# A minibinder on the strands of LptE

The starting design is an 86-residue minibinder that lays two helices and a loop against the β-strands of LptE, the LPS-assembly lipoprotein of Pseudomonadota. All structures and binding effects described here are computed predictions, not experimental findings.

Target sequence: MRWTILAVAVMLASACGFHVRGDASLSARMQAPYLATPDRYTPFHAELQRSLQAAGAEPAASPETATAVVRVWADETGRNILSISARNTPQEYEVYYRVEYSVTAGGEEILPRQQLALTREYAYDETAVLAKEHEERDIVQALARDLAALVTRRLAAL

Starting design: MRFKSLRELKRYVRRLLREQLPDRSEQELQQYFYPLQNIPDEDGRYVQYVKKDGKYYRLKENSEVYIKDGYLYIDTEEGPVPIELQ

In the binder's first helix, Leu6 and Arg7 make backbone hydrogen bonds with LptE Leu82, while Arg7 and Lys10 pair with target glutamates. The second helix lies across LptE Tyr96, Arg98 and the strand around Ala117, and the following loop covers target Asn80, Ile81 and Ile84. Each design is made by swapping binder residues in the template, meaning the best design so far.

## The first helix and the loop beside LptE Ile81

The first design combines Lys10Leu and Leu36Asn. Lys10 forms a salt bridge with LptE Glu94, while Leu36 only grazes target Asn80. The pair ranks lower and is dropped. Its placement on the target is uncertain, but leucine cannot form the salt bridge, which may account for part of the loss.

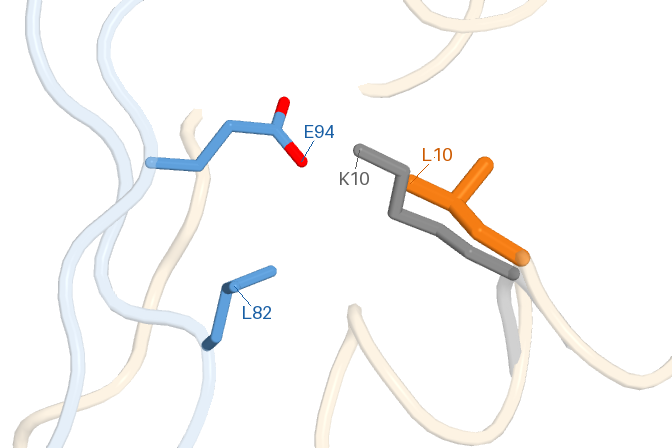
Lys10Leu laid onto the template's pose, with the old side chain gray, the new one orange, and LptE Leu82 and Glu94 blue. Here and below, any dashes link polar atoms that lie close in one sampled model; the text follows the consensus of the predictions, so the two can differ.

Asn38His changes a loop residue that rests on LptE Ile81 and hydrogen bonds to its backbone. This design is predicted to bind better and becomes the template. Histidine keeps both interactions and also reaches target Ile84, so its ring probably covers more of this hydrophobic patch.

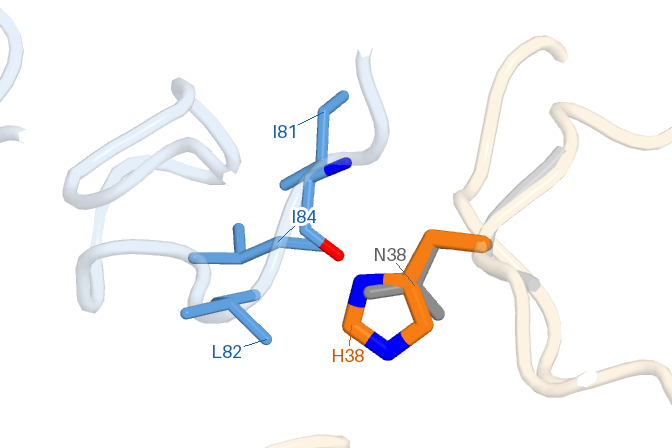
Asn38His beside LptE Ile81, Leu82 and Ile84.

Leu6Ser and Arg7Tyr come together at the start of the first helix, where Leu6 lies against LptE Leu82 and Arg7 bridges target Glu92 and Glu121. The predicted effect is strongly negative. No reliable pose emerges, though giving up both a hydrophobic side chain and a complementary charge is a plausible cause.

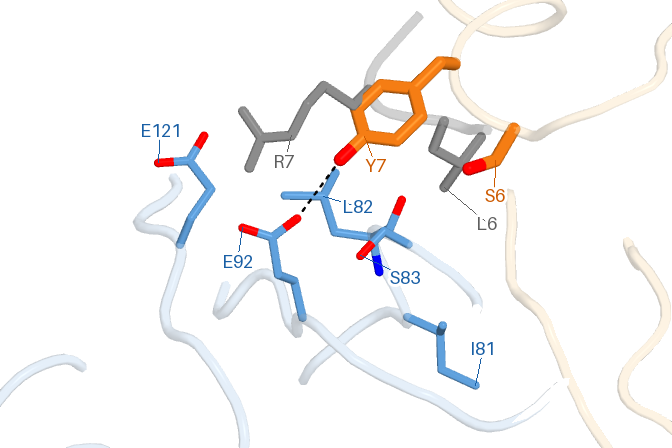
Arg7Tyr and Leu6Ser with LptE Ile81, Leu82, Ser83, Glu92 and Glu121.

His38Glu replaces the ring that spans LptE Ile81 and Ile84. The design ranks worse, so histidine stays. The new contacts are uncertain, but a carboxylate would be expected to sit poorly against two isoleucines, and it cannot donate a hydrogen bond as histidine and asparagine can.

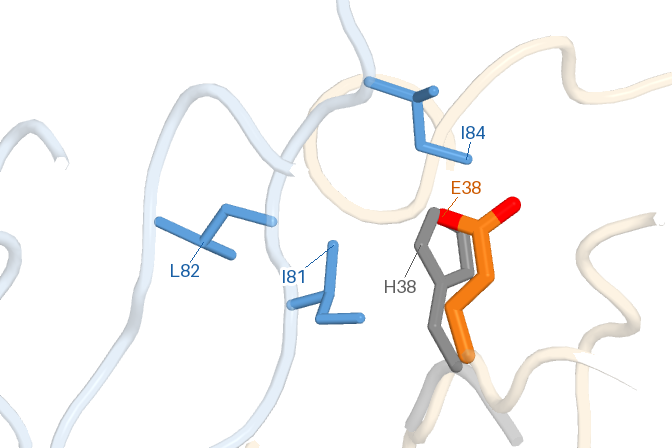
His38Glu near LptE Ile81, Leu82 and Ile84.

Leu6Met, Lys10Asn and His38Ser alter, respectively, the contact with LptE Leu82, this template's salt bridges to target Glu94 and Glu121, and the cover over the target's isoleucines. The result is far inferior by the score and cannot be placed with confidence. Any of the three swaps could be responsible.

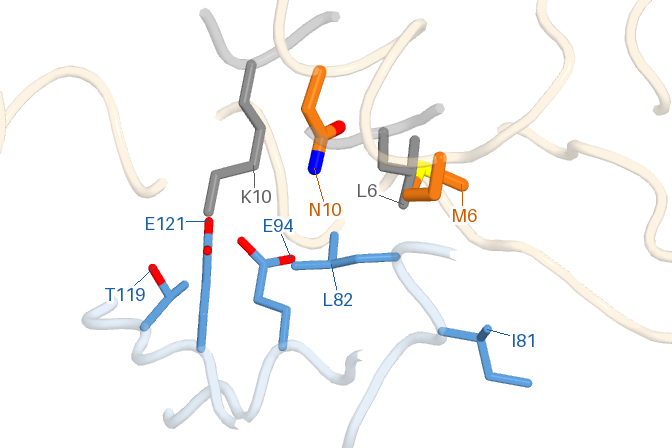
Leu6Met and Lys10Asn with LptE Ile81, Leu82, Glu94, Thr119 and Glu121.

Arg7Tyr is next paired with Gln30Arg. Arg7 engages LptE Glu92 and Glu121, and Gln30, in the second helix, touches target Leu118 and hydrogen bonds to the Thr119 backbone. This design ranks far lower, with no dependable pose. Both designs with Tyr7 lose the arginine's charge, a likely factor, although neither isolates it.

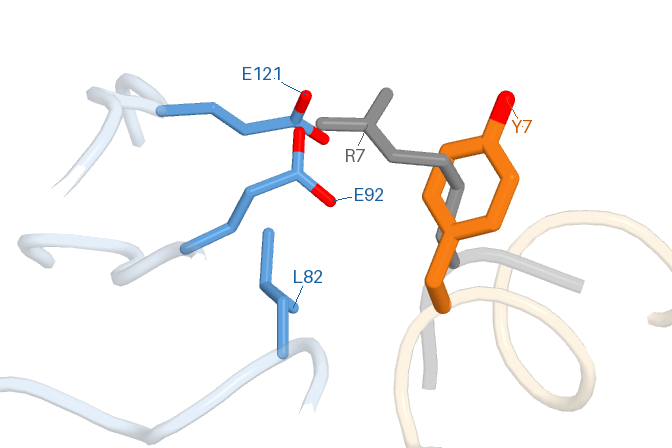
Arg7Tyr beside LptE Leu82, Glu92 and Glu121.

Leu6Val, Gln27His and Tyr46Lys span both helices and the loop. Leu6 meets LptE Leu82, Gln27 meets target Leu118, and Tyr46 lies over target Ile81 and Ile84. Binding is predicted to be much worse, and the arrangement is unresolved. A shorter side chain at 6 and a charge at 46 could both weaken hydrophobic packing.

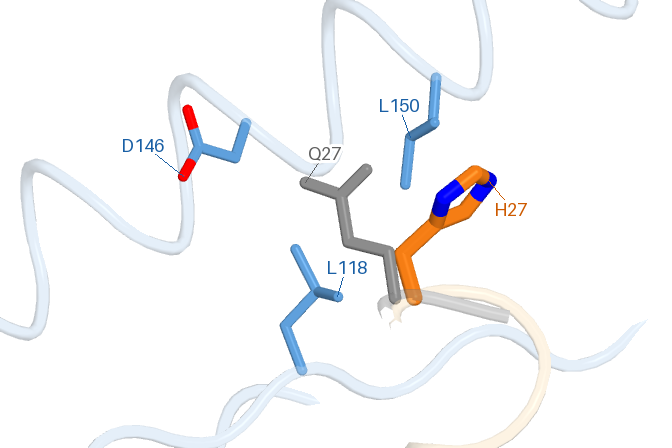
Gln27His laid onto the template's pose, near LptE Leu118, Asp146 and Leu150.

Arg7Leu, on its own, replaces the partner of LptE Glu92 and Glu121. It ranks lower, leaving the His38 template in place. Although the pose is uncertain, this single swap shows that arginine is preferred to leucine here, presumably because its charge complements the two glutamates.

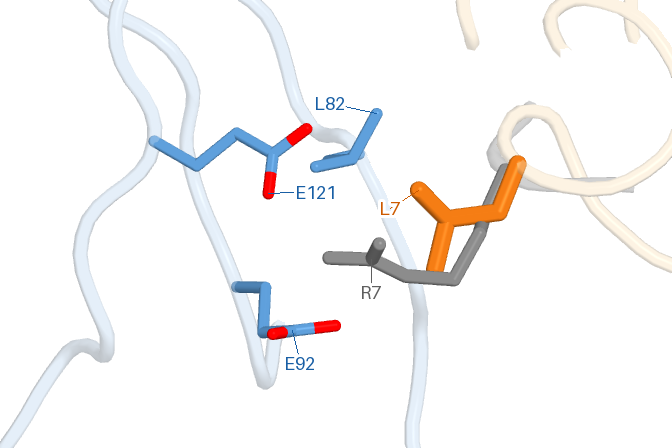
Arg7Leu with LptE Leu82, Glu92 and Glu121.

## Around LptE Asn80 and Glu94

Phe33Tyr, His38Asn and Ile39Pro arrive together. Neither Phe33 nor Ile39 has a lasting target contact, while His38 covers LptE Ile81 and Ile84. The design ranks far higher, and all three swaps enter the template.

The restored Asn38 now uses its main chain to hydrogen bond with LptE Asn80 and the Ile81 backbone. Tyr33 has no steady partner and Pro39 only brushes target Arg79 and Asn80, but binder Pro40 settles against target Arg79 and Tyr93, and binder Leu6 reaches target Asn80. Meanwhile, binder Gln27 and Gln30 leave LptE Leu118, and Gln30 loses its bond to the target's Thr119 backbone. Proline may restrict the loop to a shape that fits the strand, though no swap can be credited alone.

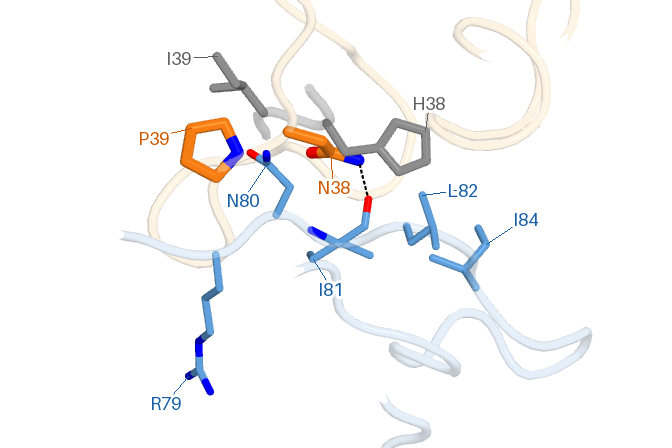
His38Asn and Ile39Pro alongside LptE Arg79, Asn80, Ile81, Leu82 and Ile84.

Lys10Tyr puts an aromatic ring where lysine pairs with LptE Glu94. The predicted effect is large and negative. Tyrosine lies against target Leu82 and Glu94 and hydrogen bonds to the latter, while binder Pro40 loses target Tyr93. A neutral hydrogen bond and extra packing apparently do not replace the lysine's salt bridge.

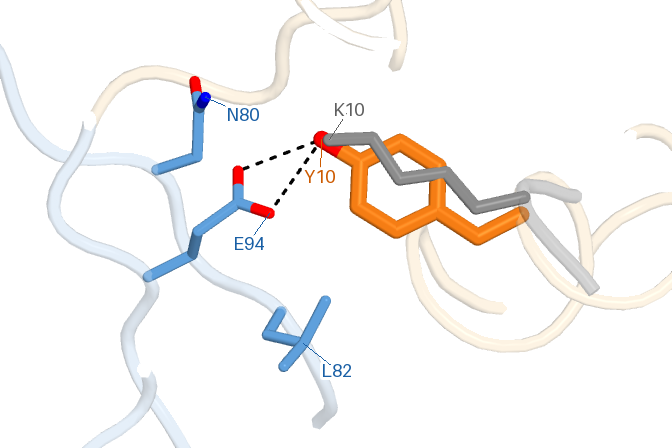
Lys10Tyr with LptE Asn80, Leu82 and Glu94.

Lys10Arg changes the same partner of LptE Glu94 to another basic residue. It ranks much worse and yields no trustworthy pose. Positive charge alone is therefore not enough, and the site may need lysine's particular reach or its compact amino group.

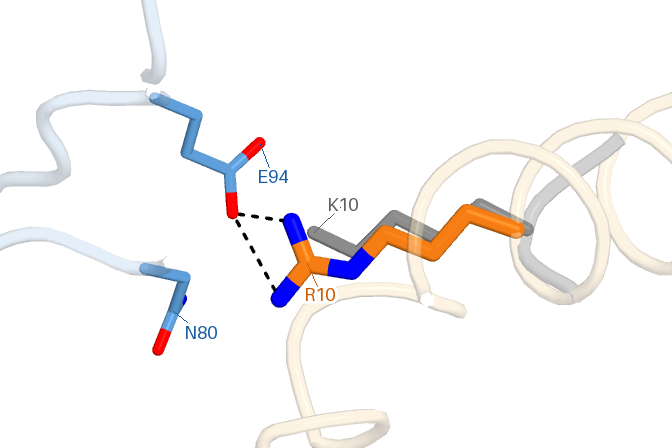
Lys10Arg near LptE Asn80 and Glu94.

## The second helix and its neighbours

Arg24Ile comes with Gln31Val. Arg24 makes no persistent target contact, whereas Gln31 touches LptE Leu116 and hydrogen bonds with target Gln115 and the Ala117 backbone. The pair is superior by the score and is carried forward. Val31 rests on target Gln115, binder Gln27 takes over the contacts with target Leu116 and Ala117, and binder Gln37 meets target Tyr96. The helix may seat better this way, but the two swaps cannot be separated.

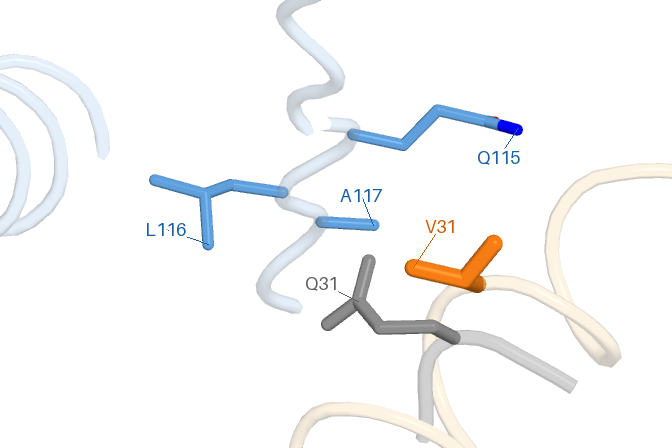
Gln31Val beside LptE Gln115, Leu116 and Ala117.

Asn38Gly, Pro39Gly and Pro40Leu rewrite the loop. Asn38 bonds to LptE Asn80 and Ile81, Pro39 skims the surface, and Pro40 sits against target Arg79, Ile81 and Tyr93. The design is predicted to bind worse. Gly38 keeps the main-chain bonds and binder Gln37 shifts from target Tyr96 to Asn80, but Leu40 retains only target Ile81. Reduced packing and a more flexible loop are likely costs.

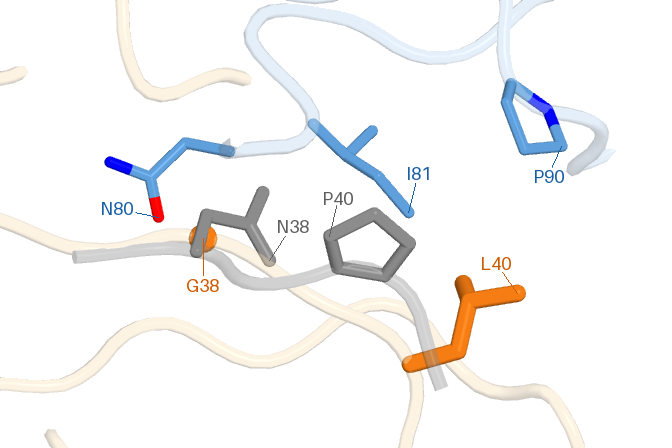
Pro40Leu and Asn38Gly, with the old binder laid onto the new pose, near LptE Asn80, Ile81 and Pro90.

In the next design, Val31Glu changes the contact with LptE Gln115, Pro40Ile the contacts with target Arg79, Ile81 and Tyr93, and Lys51Phe a strand residue that forms a salt bridge with target Glu76. It ranks far lower. With no reliable pose, the lost charge pair and the lost proline ring are only candidate explanations.

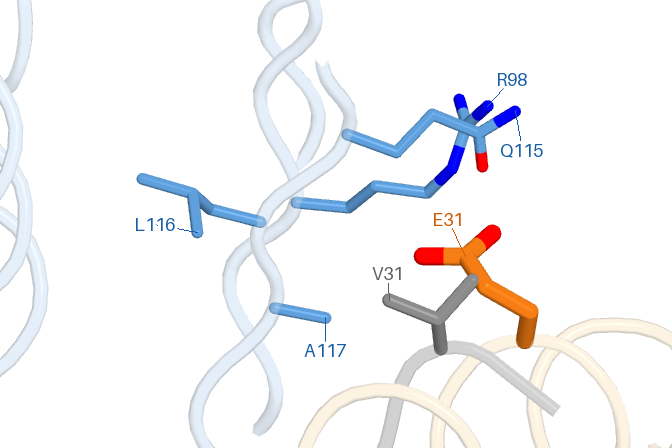
Val31Glu with LptE Arg98, Gln115, Leu116 and Ala117.

Leu6Trp, Lys10Arg and Tyr34Ala involve both helices. Leu6 touches LptE Asn80 and Leu82, Lys10 pairs with target Glu94, and Tyr34 lies on target Tyr96 and Arg98 while hydrogen bonding to Glu76. Predicted binding is far worse, and the placement is uncertain. Lys10Arg has already produced a large drop alone, so this says little about the other two swaps.

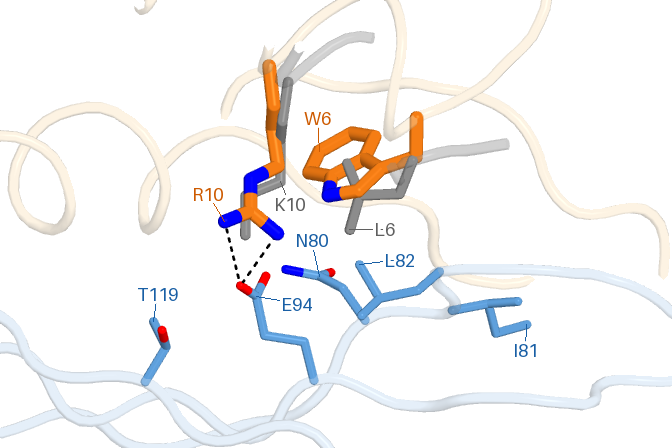
Leu6Trp and Lys10Arg among LptE Asn80, Ile81, Leu82, Glu94 and Thr119.

## The LptE Tyr96 patch and the scaffold behind the interface

Pro80Val alters a binder strand residue with no regular target contact. The ranking is essentially unchanged, and the template keeps proline. Valine does not engage the target either. Elsewhere, binder Gln37 gains a hydrogen bond to LptE Asn80 and binder Tyr46 touches target Asn88, without evident benefit.

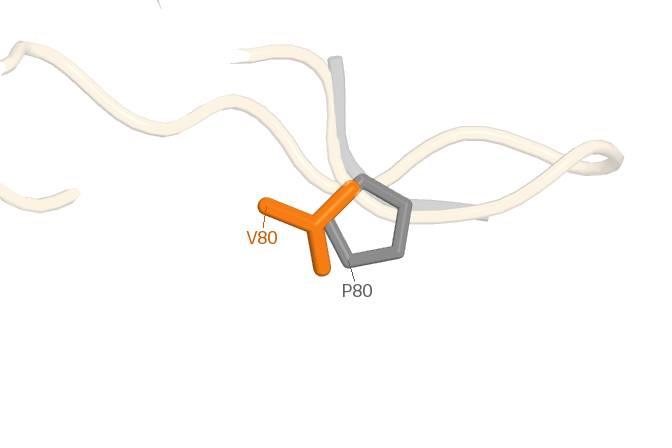
Pro80Val, with no target residue close enough to draw.

Val31Gln and Tyr33Phe restore two starting residues, alongside Gln37His. Val31 contacts LptE Gln115, Tyr33 has no stable target partner, and Gln37 touches target Tyr96. The design is far inferior by the score. His37 keeps that contact, but Gln31 only grazes target Gln115. Binder Gln27 loses target Leu116 and Ala117, and binder Tyr34 loses its bond to target Glu76. Despite some new packing elsewhere, the second helix seems less well seated.

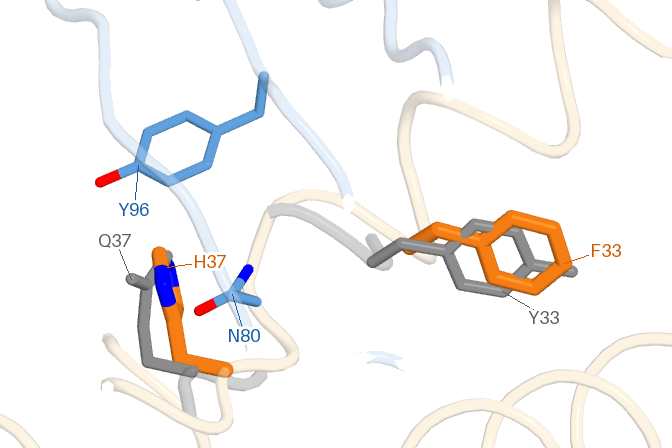
Gln37His and Tyr33Phe with LptE Asn80 and Tyr96.

Tyr71Val and Asp75Glu lie in the binder's fourth strand, where neither original residue holds a target contact. This design ranks much lower and is not kept. The new residues make no lasting contact either, so the interface does not explain the result. An effect on the binder's own fold is possible.

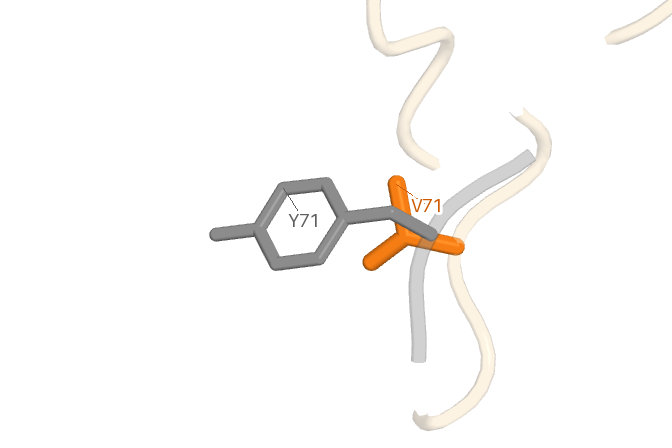
Tyr71Val, with the old binder laid onto the new pose and no target residue close enough to draw.

## What LptE wants from a binder

The best design overall carries Arg24Ile, Gln31Val, Phe33Tyr and Ile39Pro, with position 38 back at asparagine. It ranks far higher than the start, and its interface is predicted with confidence.

Final design: MRFKSLRELKRYVRRLLREQLPDISEQELQVYYYPLQNPPDEDGRYVQYVKKDGKYYRLKENSEVYIKDGYLYIDTEEGPVPIELQ

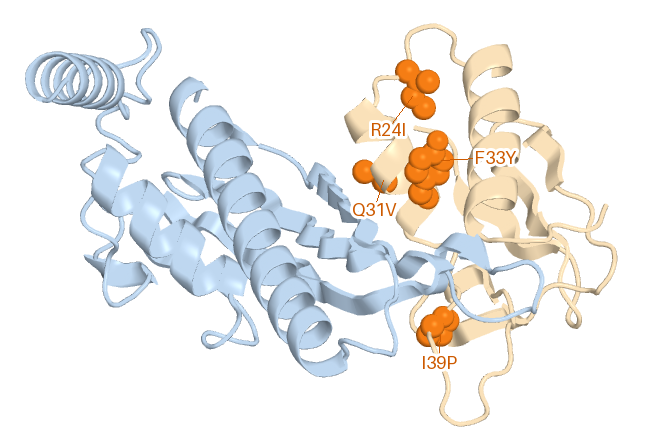
The final complex, with LptE pale blue, the binder pale orange, and side chains that differ from the start as orange spheres.

In the first helix, the predictions favor arginine at 7 facing LptE Glu92 and Glu121, and specifically lysine at 10 facing target Glu94. Single swaps support both. Leucine at 6 appears to suit target Leu82, though it is only ever changed alongside other residues.

In the loop, they favor main-chain hydrogen bonds from position 38 to LptE Asn80 and Ile81, followed by prolines at 39 and 40, with the ring of Tyr46 over the target's isoleucines. The preferred second helix has Gln27 bonded to the backbone of target Ala117, a compact valine at 31, and Tyr34 on target Tyr96 and Arg98, while binder Lys51 pairs with target Glu76 nearby. These preferences rest on combined swaps and are less certain.

The predictions argue against uncharged residues at 7 or 10, arginine at 10, an acid at 38 and a glycine-rich loop. They also advise care with the scaffold, where residues that make no steady contact with LptE can still matter greatly.